Shaping an antibody against an ACT domain-containing protein

The starting design was an antibody Fv, a heavy and a light variable domain, set against an ACT domain-containing protein from a Gemmatimonadota bacterium. All structures and outcomes here were predicted by a model, and none was measured.

Target: MSVPMAYALSLHVDQDLLALGRAIGELRRRNLKVSAITLGPGADAGQARLTVIVDADEGTVEMAMRKLLKVSGVRGAMRELQ

Starting design: VH: QVQLQESGPGLVKPSETLSLTCTVSGGVESFKFNAWGWIRQPPGKGLEWIGSIQVHGGTNYNPSLKSRVTISVDTSKNQFSLKMNSMTAADTAVYYCARIAFVLLSADEPTPQIVFLYWGQGTLVTVSS VL: QSALTQPPSVSGAPGQRVAISCTGSSANIEGNDYVHWYQQLPRTAPKLLIYGGSFRLSGVPDRFSGSQSGTSASLVITGLQPEDEADYFCQSSDDSTNSQVFGTGTKVTVL

The predicted pose of the binder on its target:
Amino acid sequence: MSVPMAYALSLHVDQDLLALGRAIGELRRRNLKVSAITLGPGADAGQARLTVIVDADEGTVEMAMRKLLKVSGVRGAMRELQ
Amino acid sequence: QVQLQESGPGLVKPSETLSLTCTVSGGVESFKFNAWGWIRQPPGKGLEWIGSIQVHGGTNYNPSLKSRVTISVDTSKNQFSLKMNSMTAADTAVYYCARIAFVLLSADEPTPQIVFLYWGQGTLVTVSS
Amino acid sequence: QSALTQPPSVSGAPGQRVAISCTGSSANIEGNDYVHWYQQLPRTAPKLLIYGGSFRLSGVPDRFSGSQSGTSASLVITGLQPEDEADYFCQSSDDSTNSQVFGTGTKVTVL
């Protein structure tokens, strides 16, 4: 039984507006309920950490992670339940 | 906000069973959908993974401990527990509970890998007669 | 099951660079497995620093970096600070046993 919960989805993305735009666009295409987006410094120069709080079941969040990882400039993803 | 706290006896006699409980506070609505782990550290030594449990999935145990370890969850109390039978002096260690997060670096990985994101303070368990 | 091997200790003066290796077998690091790094300050629980070989968690200073290639991974600390004095552990999966393996640990000493 899938139940929507709040997940923190942490993404490591190339630090340029196109990569960030593609990542946000993918979240929009998946019609995810997003309550917060935070952008911070990434692991290396030229990368950013995009943290998104999404309200969805675990299966939907994992599928979103896998789709995001196919987007040019998305390098890694972590999910944790809030 | 999320906090984990180990509780249980600090002293266990040889051959007896250790029983530890991890109480989770903060974010309790999500407790039953989370994944949890137990890790130990003998004094002055390194970390040893004991096992992990997902509430809707199975358990995984360190093969060297599997025959005497049980991890269980009580969602009504927001707790998960460790039982370890047949304790010996070699089992003297600080025992940590932890909350698991899931990591993917490729869309094609069969299953996400796990990391231990939040840890309890740890509790020392001494095995002595 | 093979342990992940780390040097027992490394040391450096403030401002210097230290590197910590983590070496495993093909079952641990090469396959589909990434190396994760933890810092354990004296008398505290470990804290995740880096996951997936190179991705720093929020709040981890950028002087910490990780990399991996083949059966080996490395944690590098540049601009070494006194507060970096701690034990450091790597971690990965052992796919043959569906288990988690921690490295032997490295004590970083700041001179």
């Amino acid at each position: 039984m899938s139940v929507p919960m709040a997940y923190a989805l942490s993404l490591h993305v190339d630090q340029d507006l196109l990569a960030l735009g593609r990542a946000i666009g993918e979240l929009r295409r998946r019609n995810l309920k997003v309550s917060a987006i935070t952008l911070g410094p990434g692991a290396d120069a030229g990368q950013a950490r995009l943290t998104v709080i999404v309200d969805a079941d675990e299966g939907t969040v994992e599928m979103a992670m896998r789709k995001l990882l196919k987007v040019s400039g998305v390098r890694g993803a972590m999910r944790e339940l809030q | 906000q999320v906090q984990l706290q180990e509780s249980g006896p600090g002293l266990v006699k040889p051959s007896e069973t250790l029983s530890l409980t991890c109480t989770v506070s903060g974010g309790v609505e999500s407790f039953k959908f989370n994944a949890w782990g137990w890790i130990r550290q003998p004094p002055g030594k390194g970390l040893e993974w004991i096992g992990s449990i997902q509430v809707h999935g199975g358990t995984n145990y360190n093969p060297s401990l599997k025959s005497r370890v049980t991890i269980s969850v009580d969602t009504s109390k927001n707790q998960f527990s460790l039982k370890m039978n047949s304790m010996t002096a070699a089992d003297t260690a600080v025992y940590y509970c932890a909350r698991i997060a899931f990591v993917l670096l490729s869309a094609d990985e069969p299953t996400p890998q796990i990391v231990f994101l939040y840890w309890g303070q740890g509790t020392l368990v001494t095995v002595s007669s | 099951q093979s342990a992940l091997t780390q040097p027992p200790s490394v040391s450096g003066a403030p401002g210097q660079r230290v590197a910590i290796s983590c070496t495993g077998s093909s079952a641990n690091i090469e396959g589909n497995d990434y190396v994760h790094w933890y810092q354990q300050l004296p008398r505290t629980a470990p804290k995740l620093l880096i996951y997936g070989g190179s991705f720093r968690l929020s709040g981890v200073p950028d002087r910490f970096s990780g990399s991996q290639s083949g059966t080996s991974a490395s944690l590098v600390i540049t601009g070494l600070q006194p507060e970096d004095e701690a034990d450091y552990f790597c971690q990965s999966s052992d796919d043959s046993t569906n288990s988690q393996v921690f490295g032997t640990g490295t004590k970083v000493t700041v001179l």

Numbering runs sequentially along each chain. Antibody residues are marked heavy or light, and unmarked residues are the target's.

The heavy CDR3 loop lay along a target strand, where heavy Phe102 and heavy Leu104 made backbone hydrogen bonds to Arg79 and Ala77. Heavy Arg99 formed a salt bridge with Glu80, and the loop's tip rested on helix residues Arg66 and Lys70. Heavy CDR1 covered Met5 and Leu81, while the light chain met His12, Met78 and the loop around Ala43.

1. The first round changed heavy valine 28 to serine, serine 30 to asparagine and leucine 105 to isoleucine, producing a predicted gain in binding. Heavy Asn30 still packed on Leu81 and bonded to the Gln82 backbone, and the other two positions contributed little contact. New packing appeared elsewhere, including heavy Leu104 on Leu69 and light Tyr51 on Ala77, so the benefit may have been indirect. This became the current lead.

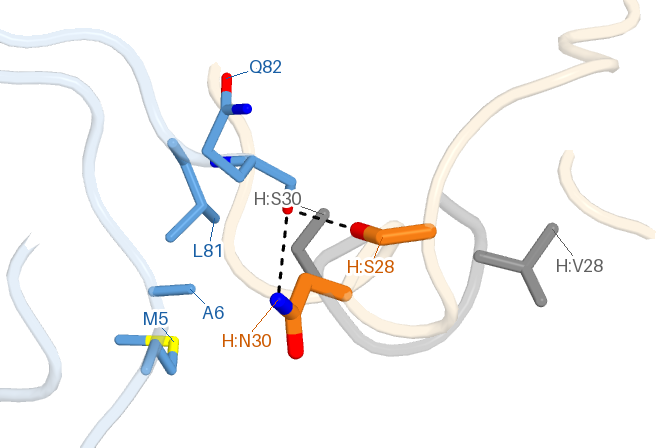
Heavy serine 30 to asparagine and valine 28 to serine near Met5, Leu81 and Gln82, with old side chains gray, new ones orange and target residues blue. Only one of the repeated predictions is pictured each time, with dashes for its possible hydrogen bonds; the text counts only contacts that most of the models share.

2. The variant with heavy valine 55 to glycine, heavy serine 106 to aspartate and light tyrosine 51 to arginine looked like a far worse binder than the current lead in the model, which could not place it reliably. Light Tyr51, a framework residue, had hydrogen-bonded to His12 and packed against His12, Ala77 and Met78. A flexible, charged chain may have been a poor replacement for that ring.

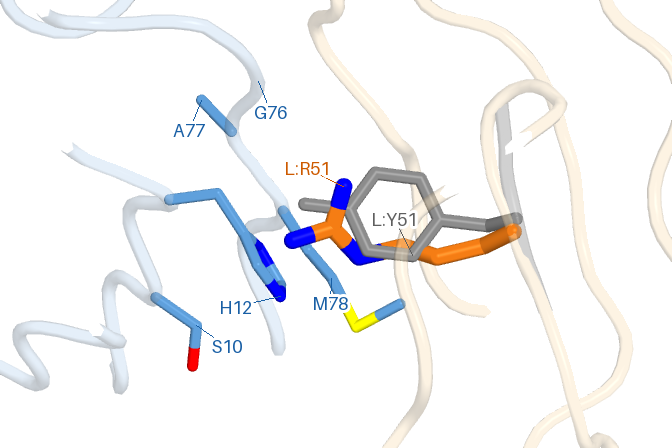
Light tyrosine 51 to arginine, overlaid on the earlier design's pose beside His12, Ala77 and Met78.

3. Heavy phenylalanine 33 to tyrosine, heavy aspartate 108 to asparagine and light tyrosine 34 to phenylalanine gave a weaker predicted hit. In CDR1, heavy Tyr33 kept Met5 and added Leu81, while heavy Arg99 stopped packing on Glu80. The other two positions stayed marginal, and these small shifts did not clearly explain the decline.

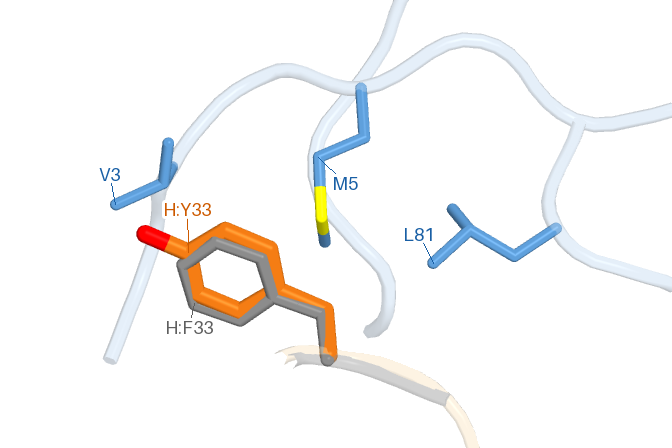
Heavy phenylalanine 33 to tyrosine beside Val3, Met5 and Leu81.

4. With heavy serine 106 to threonine, heavy aspartate 108 to arginine and light tyrosine 51 to lysine, predicted binding appeared greatly diminished. No dependable pose emerged. Again a positive chain had replaced the ring on Met78, and heavy Arg108 may also have been repelled by nearby Arg66.

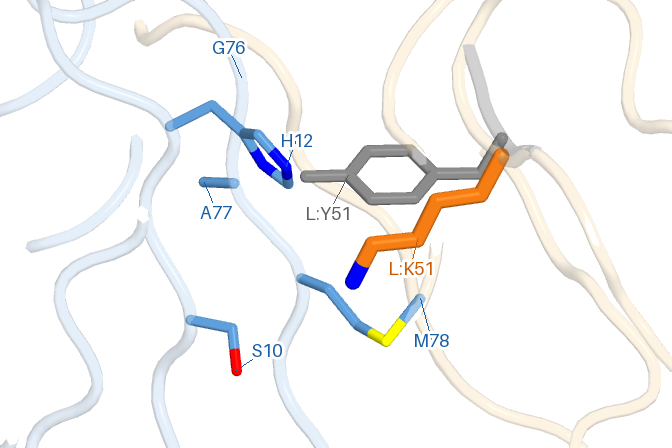
Light tyrosine 51 to lysine, superimposed on the earlier design's pose near His12, Ala77 and Met78.

5. Introduced into the current lead, heavy phenylalanine 102 to glutamate, glutamate 109 to serine and leucine 117 to lysine produced a predicted loss in binding. Heavy Glu102 and heavy Lys117 made salt bridges with Arg79 and Glu80, and heavy Ser109 kept the backbone bond to Arg66. However, heavy Glu102 gave up ring packing and sat near the negative Glu58, while heavy Arg99 and heavy Tyr118 lost packing on Glu80. Those costs perhaps outweighed the new charge pairs.

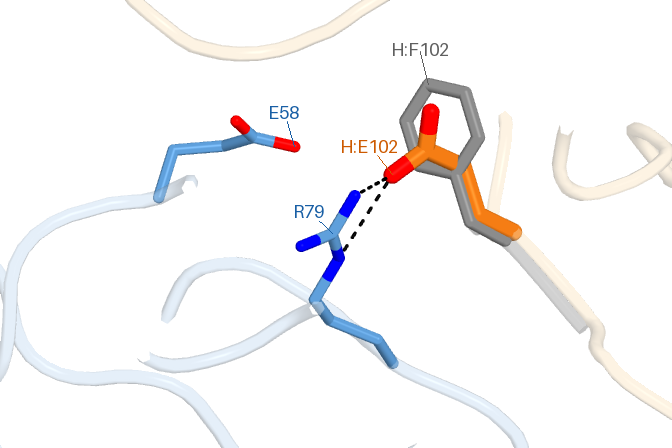
Heavy phenylalanine 102 to glutamate with Glu58 and Arg79.

6. The variant carrying heavy asparagine 34 to glutamine, phenylalanine 102 to tyrosine and alanine 107 to arginine was modelled as a far worse binder. All three positions kept their contacts, but heavy Arg107 put a positive charge beside Lys70, on a helix that also carried Arg66. Repulsion was one plausible cause.

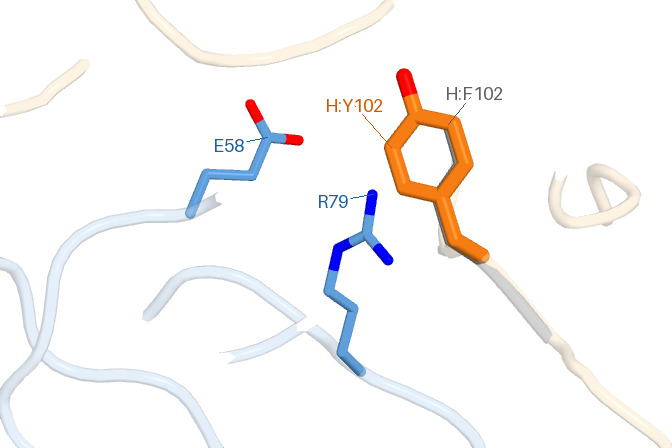
Heavy phenylalanine 102 to tyrosine with Glu58 and Arg79.

7. Changing heavy phenylalanine 102, valine 103 and threonine 111 each to tyrosine gave a much weaker predicted hit. Heavy Tyr102 still held Arg79, heavy Tyr103 still lay on Met78, and heavy Tyr111 only grazed Arg66. Light Tyr51 lost its packing on Ala77, which hinted at crowding but hardly accounted for so large a drop.

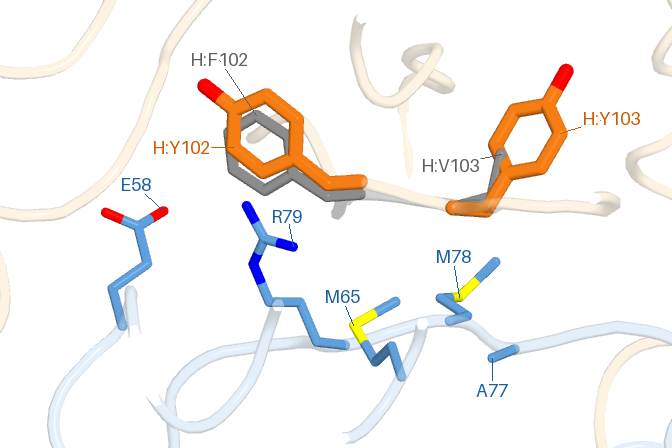
Heavy phenylalanine 102 and valine 103, each to tyrosine, near Met65, Met78 and Arg79.

8. In the presence of heavy phenylalanine 33 to tyrosine, glycine 57 to arginine and alanine 101 to asparagine, predicted binding appeared enhanced. Heavy position 57 in CDR2, previously without steady contact, now formed a salt bridge with Glu58, and heavy Gln54 and heavy His56 added hydrogen bonds to the same carboxylate. Heavy Tyr33 covered Val3 and Met5, and heavy Asn101 stayed on Met78. Engaging Glu58 seemed the likeliest benefit, though it was not tested alone. All three were carried forward.

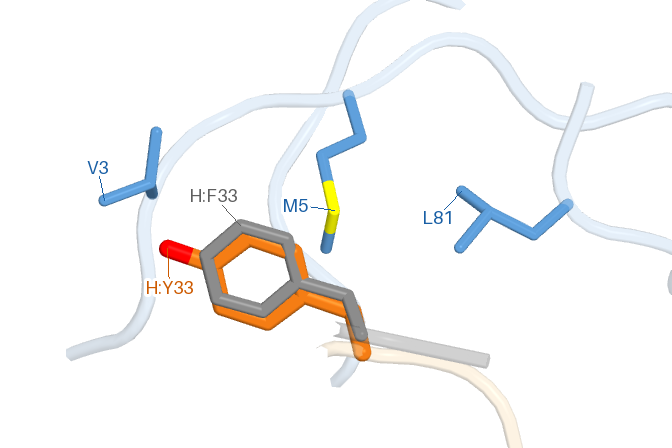
Heavy phenylalanine 33 to tyrosine near Val3, Met5 and Leu81.

9. Heavy asparagine 34 to glutamine, asparagine 101 to lysine and glutamate 109 to proline produced a large predicted loss, leaving the pose uncertain. These positions had contacted Leu81, Met78 and Arg66, respectively. Lysine may have brought an unwelcome charge against Met78, and proline may have bent the loop away from Arg66.

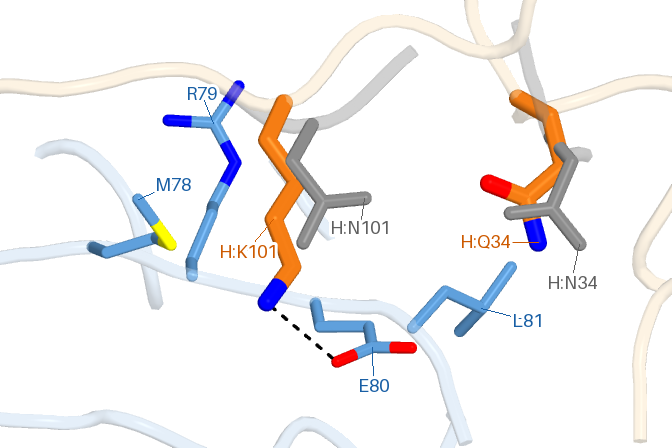
Heavy asparagine 101 to lysine and asparagine 34 to glutamine near Met78, Glu80 and Leu81.

10. With heavy valine 103 to phenylalanine, heavy leucine 117 to valine and light arginine 56 to tyrosine, the model saw a worse binder than the current lead. Heavy Phe103 spread from Met78 onto Gly76 and Ala77, but heavy Val117 fell out of contact and heavy Asn30 lost its bond to Gln82. In CDR2, light Tyr56 traded a salt bridge with Asp44 and a bond to Ala43 for a backbone bond to Arg49. The extra packing apparently did not compensate.

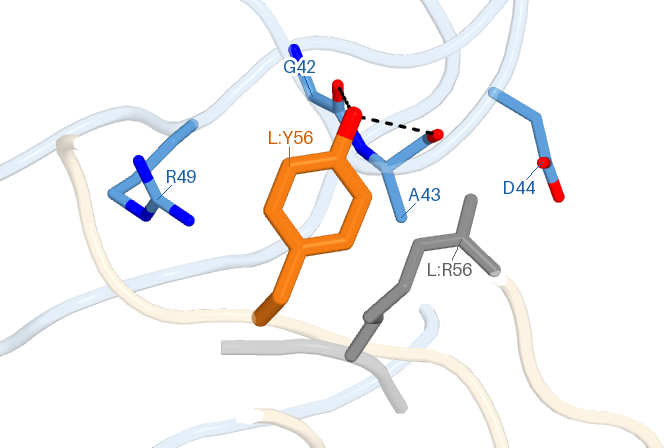
Light arginine 56 to tyrosine beside Ala43, Asp44 and Arg49.

11. Heavy phenylalanine 102 to tyrosine, isoleucine 105 to glycine and alanine 107 to glycine made a far weaker predicted hit. Heavy Tyr102 kept Arg79, but heavy Gly107 let go of Arg66 and Lys70. The bond from heavy Glu109 to Arg66 vanished, as did both CDR2 hydrogen bonds to Glu58. Two glycines probably left the loop too flexible to hold the helix.

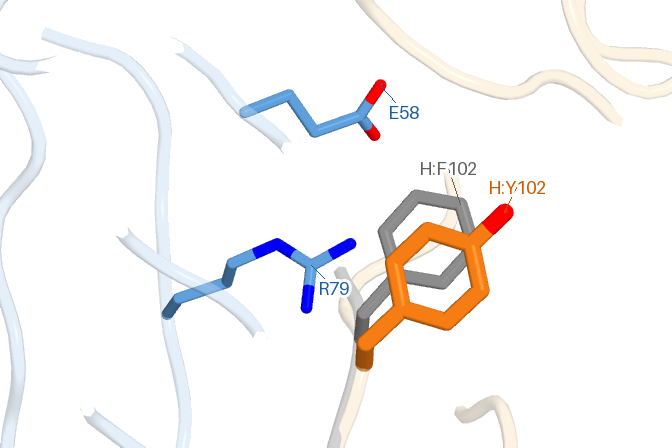
Heavy phenylalanine 102 to tyrosine alongside Glu58 and Arg79.

12. With heavy asparagine 101 to methionine, heavy aspartate 108 to glutamine and light serine 58 to tyrosine, computed binding appeared sharply diminished. Heavy Met101 added packing on Glu80, and light Tyr58 reached Pro41. Heavy Gln108 removed a negative charge near Arg66 and Lys70, which might have mattered, but the contacts left the result unexplained.

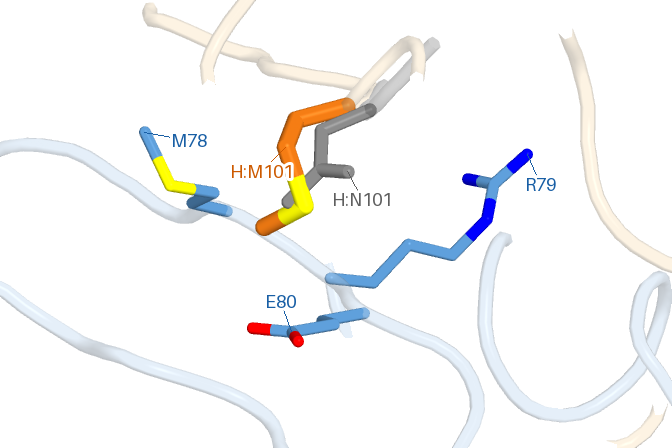
Heavy asparagine 101 to methionine beside Met78, Arg79 and Glu80.

13. Heavy alanine 35 to tyrosine, light arginine 56 to asparagine and light serine 58 to glutamate produced a predicted gain. Heavy Tyr35 reached Glu58 where alanine had not, packing on it and supplying a hydrogen bond as those from heavy Gln54 and heavy His56 dropped away. Light Asn56 gave up the Asp44 salt bridge but bonded through its backbone to His12 and Arg49. Light Glu58 packed on Arg49, so a less positive light CDR2 may have suited that arginine. This became the current lead.

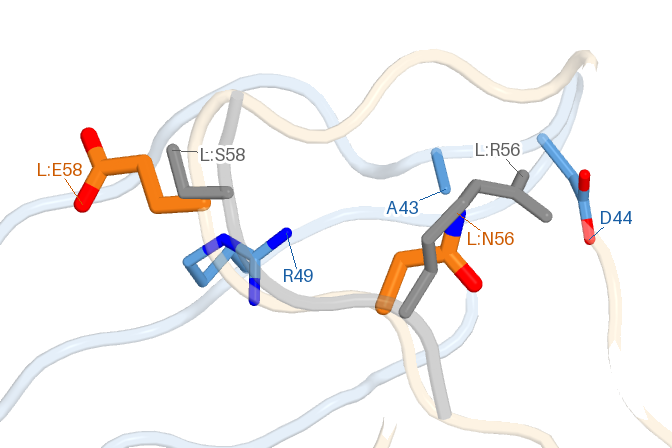
Light arginine 56 to asparagine and serine 58 to glutamate near Ala43, Asp44 and Arg49.

14. The variant with heavy serine 106 to alanine, heavy proline 112 to leucine and light asparagine 56 to arginine looked like a worse binder in the prediction. Light Arg56 regained Asp44 at the expense of the bonds to His12 and Arg49, and heavy Leu112 stayed on Glu62. Heavy Ala106 engaged Arg75, while heavy Ala107 left Arg66 and Lys70, suggesting an unfavorable shift of the loop tip.

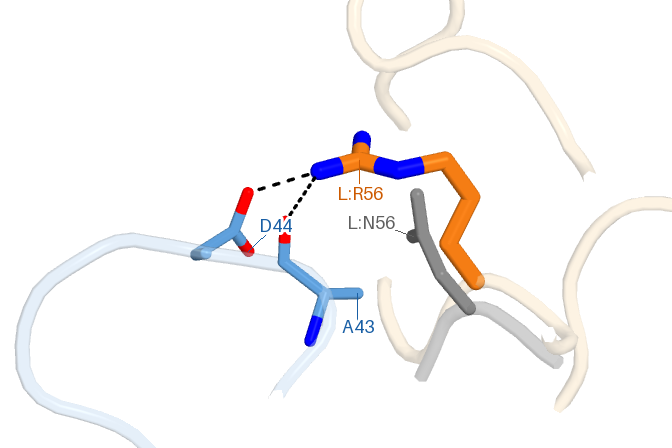
Light asparagine 56 to arginine beside Ala43 and Asp44.

15. Heavy serine 106 to glutamine, heavy aspartate 108 to glutamate and light tyrosine 51 to proline yielded a much weaker predicted hit. Heavy Gln106 bonded to Val74 and Arg75, but heavy Ala107 again left the helix, and heavy Glu108 only brushed Lys70. Light Pro51 kept Met78 while losing His12 and Ala77, consistent with a need for the tyrosine ring and hydroxyl.

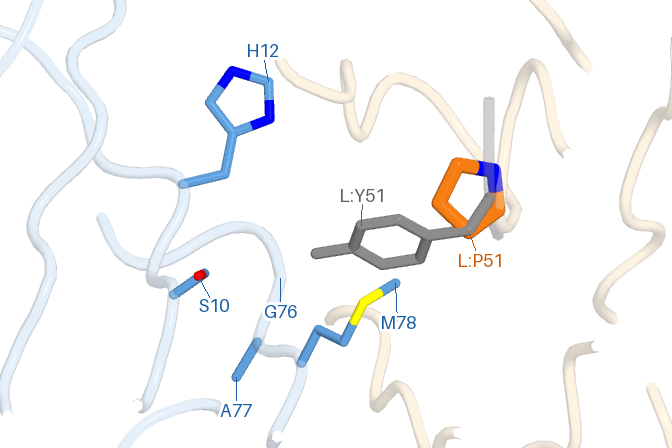
Light tyrosine 51 to proline near His12, Ala77 and Met78.

16. With heavy phenylalanine 102 to tryptophan, serine 106 to threonine and proline 112 to isoleucine, predicted binding appeared greatly diminished. Heavy Trp102 added packing on Glu58 and Glu62, heavy Thr106 bonded to the backbone of Leu69, Val74 and Arg75, and heavy Ile112 remained on Glu62. Yet heavy Ala107 once more lost Arg66 and Lys70, a grip that the new contacts seemed unable to replace.

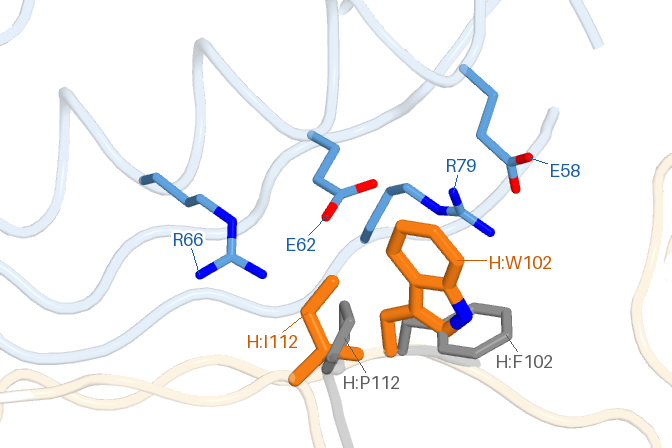
Heavy phenylalanine 102 to tryptophan and proline 112 to isoleucine among Glu58, Glu62, Arg66 and Arg79.

The best design combined the substitutions of rounds 1, 8 and 13. It was predicted to bind far better than the start, with a confidently modelled interface.

Final design: VH: QVQLQESGPGLVKPSETLSLTCTVSGGSENFKYNYWGWIRQPPGKGLEWIGSIQVHRGTNYNPSLKSRVTISVDTSKNQFSLKMNSMTAADTAVYYCARINFVLISADEPTPQIVFLYWGQGTLVTVSS VL: QSALTQPPSVSGAPGQRVAISCTGSSANIEGNDYVHWYQQLPRTAPKLLIYGGSFNLEGVPDRFSGSQSGTSASLVITGLQPEDEADYFCQSSDDSTNSQVFGTGTKVTVL

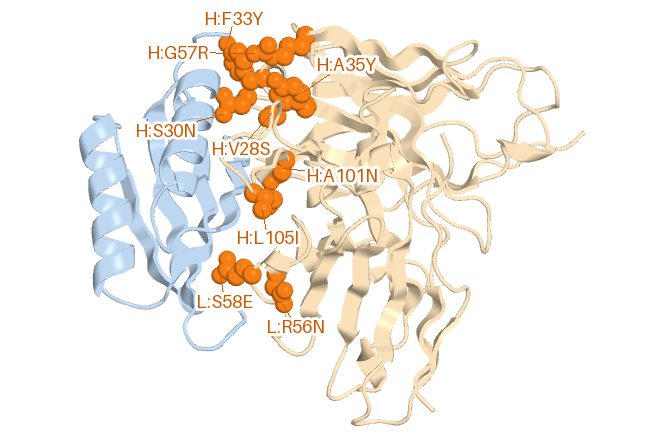
The whole final complex, with the target pale blue, the binder pale orange and side chains differing from the start as orange spheres.

Since substitutions always came in threes, the lessons for single positions remained inferences. The predictions favored a heavy CDR3 paired by its backbone with the Ala77 to Arg79 strand, with phenylalanine at heavy 102, compact residues at heavy 101 and 103 against Met78, leucine at heavy 104 on Met65, and arginine at heavy 99 for Glu80. At the loop tip, they favored heavy Ser106, Ala107 and Asp108, with the alanine seated on Arg66 and Lys70.

Around that core, they favored tyrosine at light 51 against His12 and Met78, an aromatic ring at heavy 33 over Met5, heavy Tyr35 and heavy Arg57 as partners for Glu58, and light Asn56 and light Glu58 near Arg49. They disfavored replacing light Tyr51 or heavy Phe102, putting positive charge beside Arg66 and Lys70, loosening the loop with glycines, and gaining contacts at the cost of the hold on the helix.